Client: The site I'm looking at has a phenylalanine on a short helix, beside a loop rich in polar residues. It belongs to a carrier domain-containing protein from Betaproteobacteria.

The target sequence is MKNLAKQIIDEAIDEINADQDASGQIDKSSDTPLLSASSNVDSLALVRLLIAVERLVEEKTGKSVVVVDESAFESEQSPFTTVGALERHIETLLA

My starting minibinder is SKYIYGDLEIIITKIGKHLIIEIYYKGRLIEISDVDLTSEESLEEGVEDLFDFYEYLKKETGEDPEYLEIIFLKAMKEVVQEFLQ

Structure prediction before any mutation:
Amino acid sequence: MKNLAKQIIDEAIDEINADQDASGQIDKSSDTPLLSASSNVDSLALVRLLIAVERLVEEKTGKSVVVVDESAFESEQSPFTTVGALERHIETLLA
Amino acid sequence: SKYIYGDLEIIITKIGKHLIIEIYYKGRLIEISDVDLTSEESLEEGVEDLFDFYEYLKKETGEDPEYLEIIFLKAMKEVVQEFLQ
């Protein structure tokens, strides 16, 4: 299944990384931590990433989505903990 | 904007080029900060302060971490979106 959610997240990560130095680069790997004490991704970069994802979803699909929403509780894992968790969350929003 | 979860209340008020962020717990003001919307350094500090307070509350209260996460992410998102205007 072609993964529009992954395409969107990869593009959002590229956008954020353009403004980050080497130590703040976000890896596109599914295991990359995001909202975590052990993450090298700072809170501003995370929020900018989430905003970029919302914009890119609307640009590519015409659908207006809210990524930070109480519906995120429907999964057993927070969708904001890793890149992979975020991807799965976006997949459900696009369905 | 106002974000409420249990005993927690976050109020964000725009006054000119500043966002005033007030956090109340059990009706008591426990944090107040000022984000200068003309300064990226102020934005970074303001967002980091919100995240740090989220981590503090998560540790101290035993509240449902998913709800705390959503409330603070919403607050941080509002701050960034106002800056980007």

Consultant: Every structure and binding verdict here is computed; none is measured. That phenylalanine is target Phe73, which the binder meets with its second helix, while its first helix lies against target Ser43 and Leu44. Swaps are always in the binder, and I'll flag target residues as such.

Client: Glu69 touches target Leu35 and Phe80 and hydrogen-bonds to Ser78. Lys74 pairs with target Glu70, and Gln81 meets target Ile51. I can only afford variants that improve binding. Does Glu69Asp/Lys74Asp/Gln81Leu qualify?

Consultant: It doesn't; predicted binding drops. Asp69 keeps its hydrogen bond but loses target Phe80, and Leu81 still meets target Ile51. Asp74 puts an acid where the salt bridge was, probably a poor match for this acidic patch.

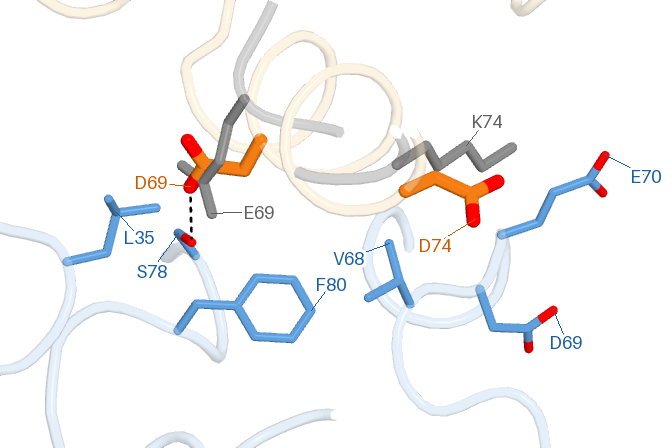
Glu69Asp and Lys74Asp near target Leu35, Glu70 and Ser78, with old side chains gray, new ones orange and target residues blue. Each close-up shows one of several predicted models, with close polar atoms joined by dashes; the text counts only contacts that most of the models share.

Client: Glu44 sits by target Asp42 and Leu44, Glu48 grazes target Ser43, and Tyr67 rests on target Phe73. After Glu44His/Glu48Gly/Tyr67Lys, is binding more or less avid?

Consultant: More avid, the prediction says, so this becomes the current lead. His44 hydrogen-bonds to target Asp42, plausibly turning repulsion into attraction, though the swaps can't be credited separately. Gly48 remains marginal, and Lys67 makes no lasting contact.

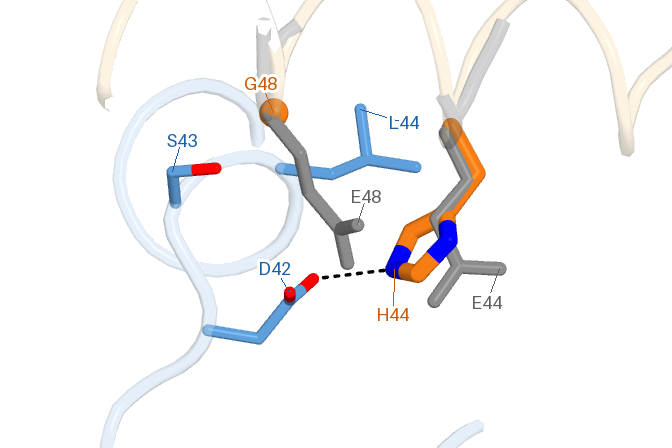
Glu44His and Glu48Gly beside target Asp42, Ser43 and Leu44.

Client: Leu73 nestles against target Val68 and Phe80, Glu69 now also reaches target Phe73, and Lys74 keeps its salt bridge. Is Glu69Met/Leu73Trp/Lys74Trp worse than the current lead?

Consultant: Yes, far worse in the model. Trp73 reaches target Val47, Leu50 and Ile51 but leaves Phe80. Met69 drops the hydrogen bond to target Ser78, and Trp74 finds no partner. Added bulk apparently can't replace those polar links.

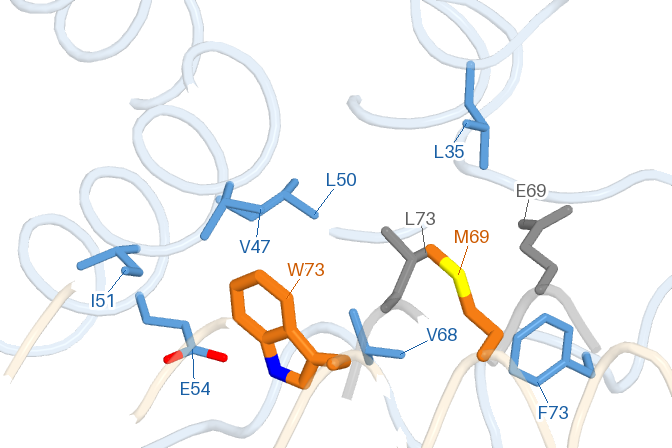
Leu73Trp and Glu69Met among target Leu35, Val47, Leu50 and Ile51.

Client: Glu40 pairs with target Arg48, Tyr54 brushes target Leu35, and Glu69 bonds to target Ser78. Quick question: does Glu40Leu/Tyr54Leu/Glu69Asp bind better?

Consultant: No, it is predicted to bind worse. Leu40 only skims target Leu44, Leu54 is out of touch, and Asp69 retains just target Leu35. Losing the salt bridge and hydrogen bond may explain it.

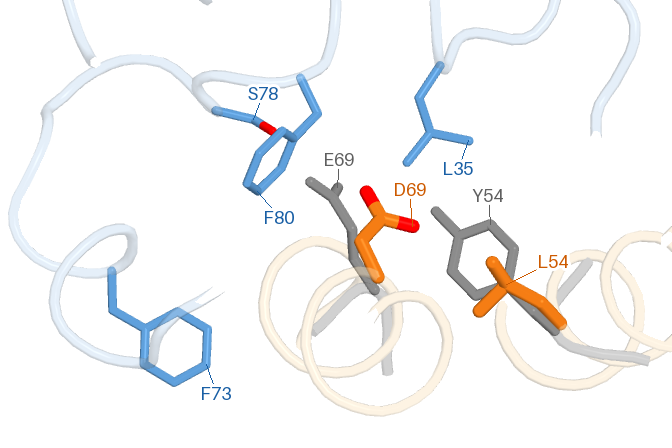
Glu69Asp and Tyr54Leu near target Leu35, Phe73 and Ser78.

Client: Take Tyr54 by target Leu35, Glu69 by Ser78 and Lys74 by Glu70 again. Is Tyr54Gln/Glu69Arg/Lys74His enhancing, neutral or detrimental?

Consultant: Strongly detrimental to computed affinity. Gln54 loses contact, and Arg69 keeps only target Leu35. His74 bonds to the backbone of target Val68, but as a shorter, mostly neutral residue it is probably a weak substitute for lysine.

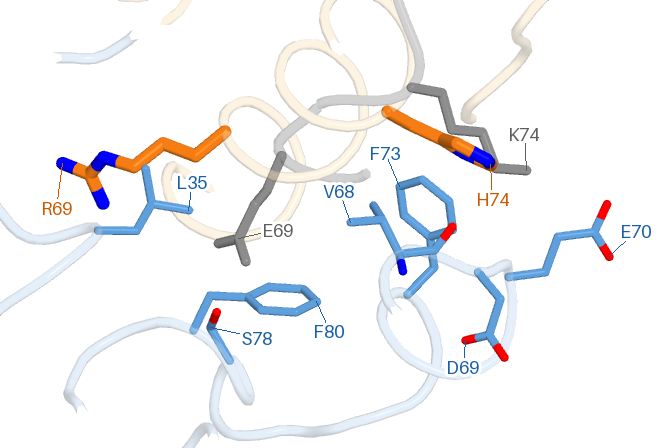
Glu69Arg and Lys74His with target Leu35, Val68, Glu70 and Ser78.

Client: Glu66 leans on target Phe73, while Glu40 and Lys74 form salt bridges. Does Glu40Lys/Glu66Asp/Lys74His earn a place in my budget?

Consultant: It doesn't; expected binding falls sharply. Asp66 still meets target Phe73, and His74 repeats its backbone bond. Lys40 disengages, so the pairings with target Arg48 and Glu70 both disappear, the likeliest cause.

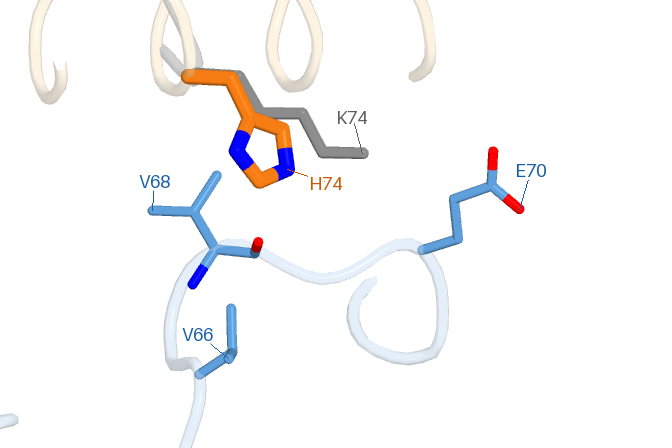
Lys74His near target Val66, Val68 and Glu70.

Client: Val47 contacts target Ser43 and Leu44, Glu69 target Leu35, Phe73 and Ser78, and Leu73 target Val68 and Phe80. Does Val47Met/Glu69Ile/Leu73Tyr bind more or less avidly?

Consultant: Much less avidly, by prediction. Met47 shifts toward target Val47, and Ile69 holds only target Phe73. Tyr73 bonds to target Glu54 but leaves Phe80, and Lys74 loses its salt bridge. A large ring at 73 may displace the helix.

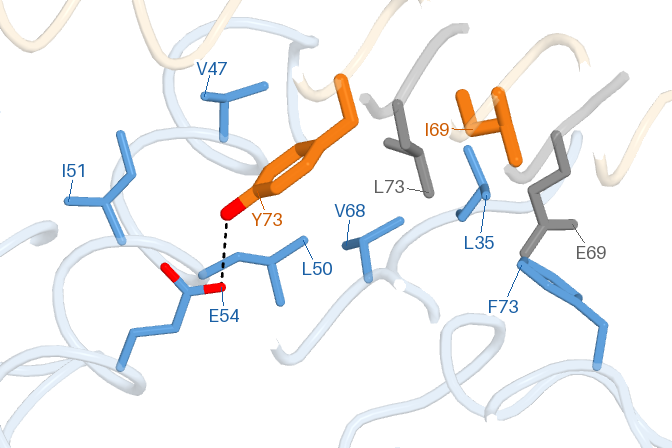
Leu73Tyr and Glu69Ile near target Leu35, Leu50, Glu54 and Phe73.

Client: Thr13, on a strand, has no regular contact. Glu66 touches target Phe73, and Ile70 target Val68, Asp69 and Phe73. Is Thr13Arg/Glu66Arg/Ile70Val worse than the current lead?

Consultant: No, it is predicted to be better, and it takes over as lead. Arg66 hydrogen-bonds to the backbone of target Ala72, Ser75 and Glu76, and lies along Gln77 and Ser78. Arginine's long reach and multiple donors suit such a loop, so it is the probable contributor, though not isolated. Val70 keeps only target Phe73, Lys67 now meets that ring too, and Arg13 stays clear.

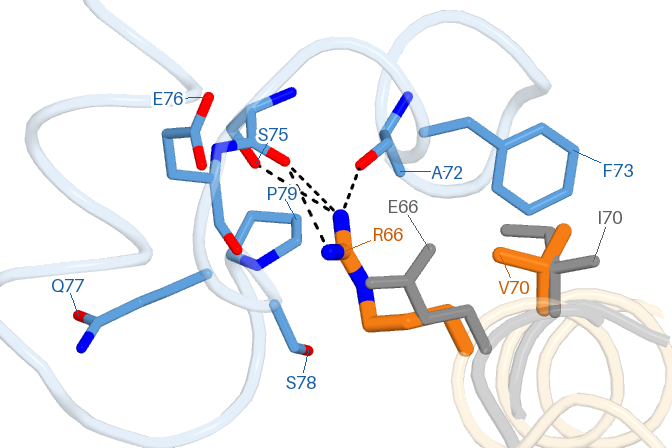
Glu66Arg and Ile70Val beside target Ala72, Phe73, Ser75 and Glu76.

Client: Val70 touches target Phe73, Lys74 target Val68 and Glu70, and Lys77 target Ile51 and Glu54. Does Val70Leu/Lys74Leu/Lys77Gly improve binding?

Consultant: No, predicted binding is far worse. The complex is too uncertain to read contacts from. Both salt-bridging lysines are removed, though, and glycine tends to loosen a helix.

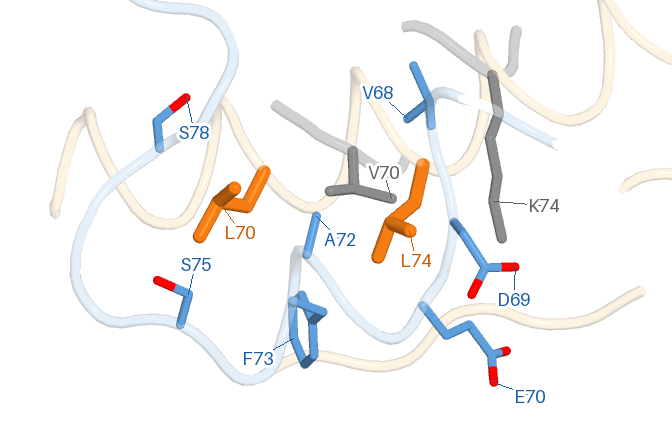
Val70Leu and Lys74Leu near target Val68, Glu70 and Phe73.

Client: Leu43 meets target Leu44, Gly48 is just within reach of target Ser43, and Glu69 touches target Leu35 and Ser78. How would you classify Leu43His/Gly48Lys/Glu69Gly?

Consultant: Highly detrimental in the prediction, with no reliable placement of the binder. Any reason is tentative, but Gly69 has no side chain to offer, and His43 is more polar than the leucine it replaces.

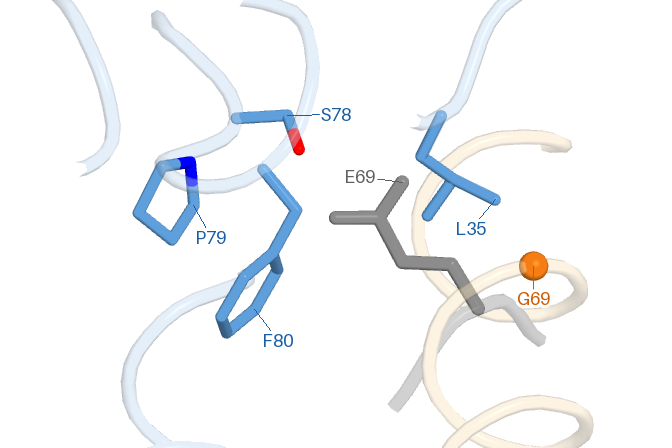
Glu69Gly near target Leu35, Ser78 and Phe80.

Client: Arg66 holds the target loop, Leu73 sits on target Val68 and Phe80, and Lys77 pairs with target Glu54. Is Arg66Ser/Leu73Tyr/Lys77Ile worth my budget?

Consultant: It isn't; computed binding plunges, and the model settles on no trustworthy arrangement. Serine presumably can't span the loop, and isoleucine can't form a salt bridge.

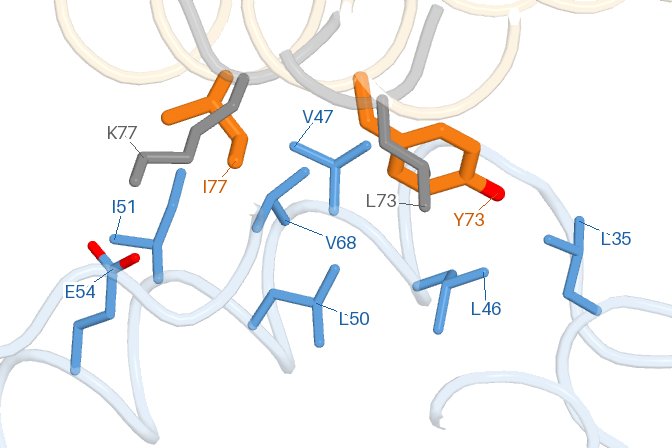
Leu73Tyr and Lys77Ile near target Ile51, Glu54 and Val68.

Client: Leu43 contacts target Leu44, Lys74 target Val68 and Glu70, and Val80 target Val47 and Ile51. More or less avid after Leu43Val/Lys74Ser/Val80Met?

Consultant: Less avid, the model suggests. Met80 adds target Leu44, but Val43 loses it, Ser74 forfeits the salt bridge, and His44 lets go of target Asp42. The shortened side chains seem to cost more than methionine adds.

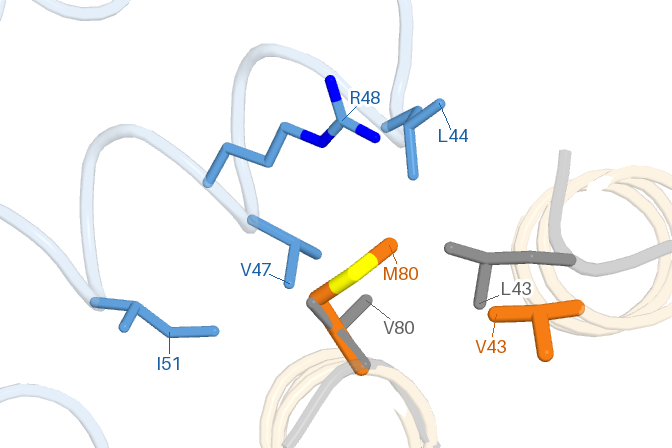
Val80Met and Leu43Val around target Leu44, Val47 and Ile51.

Client: Phe51 covers target Leu35 and Ser43, Glu69 target Leu35 and Ser78, and Met76 target Val47. Is Phe51Tyr/Glu69Tyr/Met76Ala worse than the current lead?

Consultant: Yes, much worse as modelled. Tyr51 and Ala76 keep their partners, and Tyr69 bonds to target Ser78 while adding Phe73 and Phe80. Arg66 loses part of its network, perhaps through crowding, but the contacts don't fully explain so large a drop.

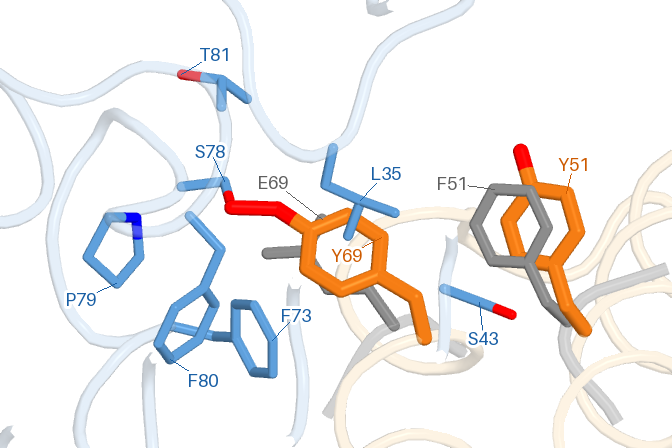
Glu69Tyr and Phe51Tyr with target Leu35, Ser43, Ser78 and Phe80.

Client: Leu43 rests on target Leu44, and Lys67 and Val70 on target Phe73. Does Leu43Trp/Lys67Trp/Val70Phe bind better?

Consultant: No, it is expected to bind far worse. The tryptophans keep the same partners, and Phe70 spreads onto target Val68, Asp69 and Glu70. Links from His44, Arg66 and Lys74 break, suggesting the rings push polar partners apart.

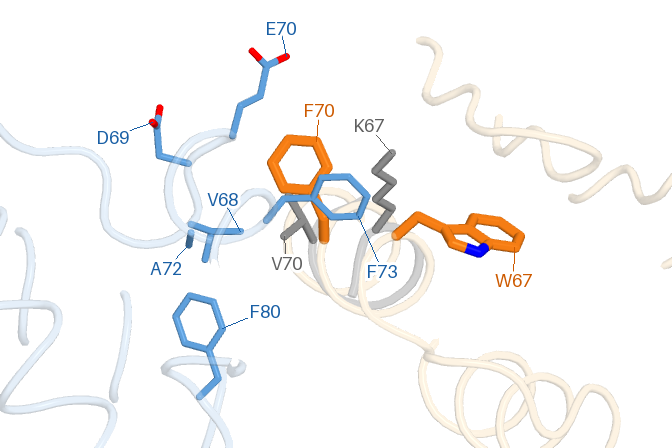
Val70Phe and Lys67Trp around target Val68, Glu70 and Phe73.

Client: Leu43 touches target Leu44, Lys74 target Val68 and Glu70, and Met76 target Val47. Is Leu43Ile/Lys74Arg/Met76Pro enhancing, neutral or detrimental?

Consultant: Severely detrimental to predicted affinity. Ile43 hardly reaches target Leu44, and Arg74, despite its charge, keeps only target Val68. Pro76 still meets target Val47 but probably distorts the helix.

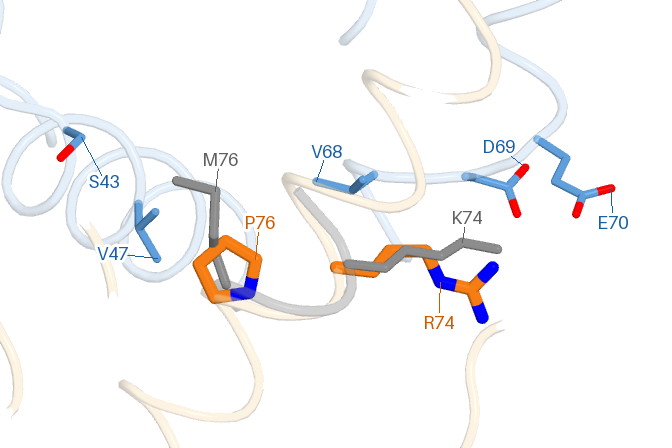
Lys74Arg and Met76Pro near target Val47, Val68 and Glu70.

Client: Lys67 and Val70 lie against target Phe73, and Lys74 pairs with target Glu70. Does Lys67Pro/Val70Ala/Lys74His qualify for my budget?

Consultant: It doesn't; modelled binding declines. Pro67 loses contact, Ala70 retains it, and His74 again trades the salt bridge for a backbone bond to target Val68. That trade and a thinner Arg66 network are plausible causes.

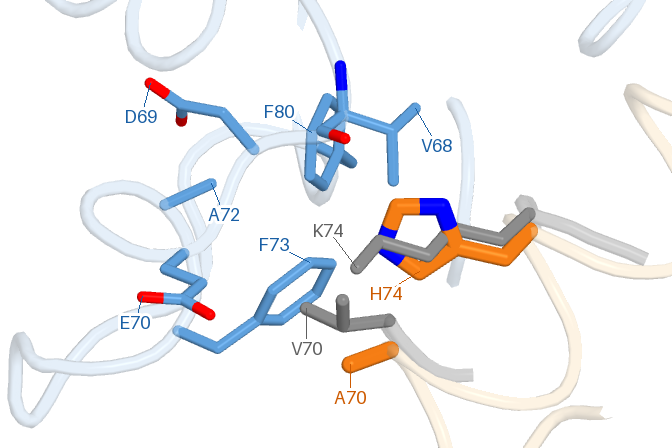
Lys74His and Val70Ala near target Val68, Glu70 and Phe73.

Client: Which design comes out best, and what does this target want?

Consultant: The best carries Thr13Arg/Glu44His/Glu48Gly/Glu66Arg/Tyr67Lys/Ile70Val. It is predicted to bind better than the start, with a confidently modelled interface.

Its sequence is SKYIYGDLEIIIRKIGKHLIIEIYYKGRLIEISDVDLTSEESLHEGVGDLFDFYEYLKKETGEDPRKLEVIFLKAMKEVVQEFLQ

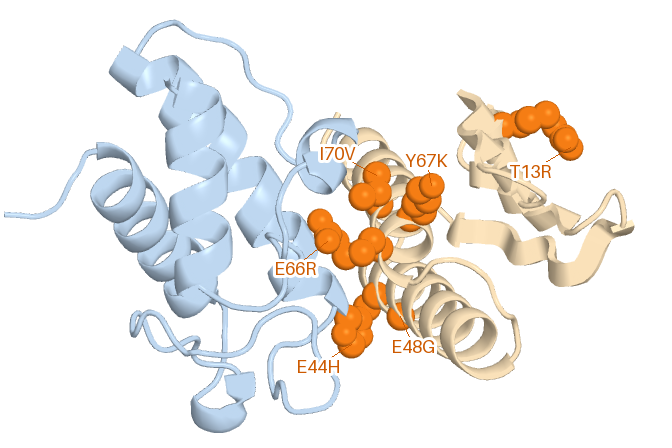
The whole final complex, with the target pale blue, the binder pale orange and side chains that differ from the start as orange spheres.

Consultant: The predictions favor moderately sized hydrophobic residues framed by well-placed polar ones. On the binder's first helix, Leu43, Val47 and Phe51 cover target Leu44, Ser43 and Leu35. On the second, Val70 meets target Phe73, Leu73 target Val68 and Phe80, and Met76 and Val80 target Val47.

Around them, the predictions favor histidine at 44 facing target Asp42, arginine at 66 for the loop backbone, glutamate at 69 by target Ser78, and lysines at 74 and 77 for target Glu70 and Glu54. Every variant replacing Leu43, Glu69, Leu73, Lys74 or Lys77 fared worse, though always alongside other swaps. They argue against large rings at 69, 70 and 73, proline in the second helix, and giving up salt bridges or hydrogen bonds for extra hydrophobic contact.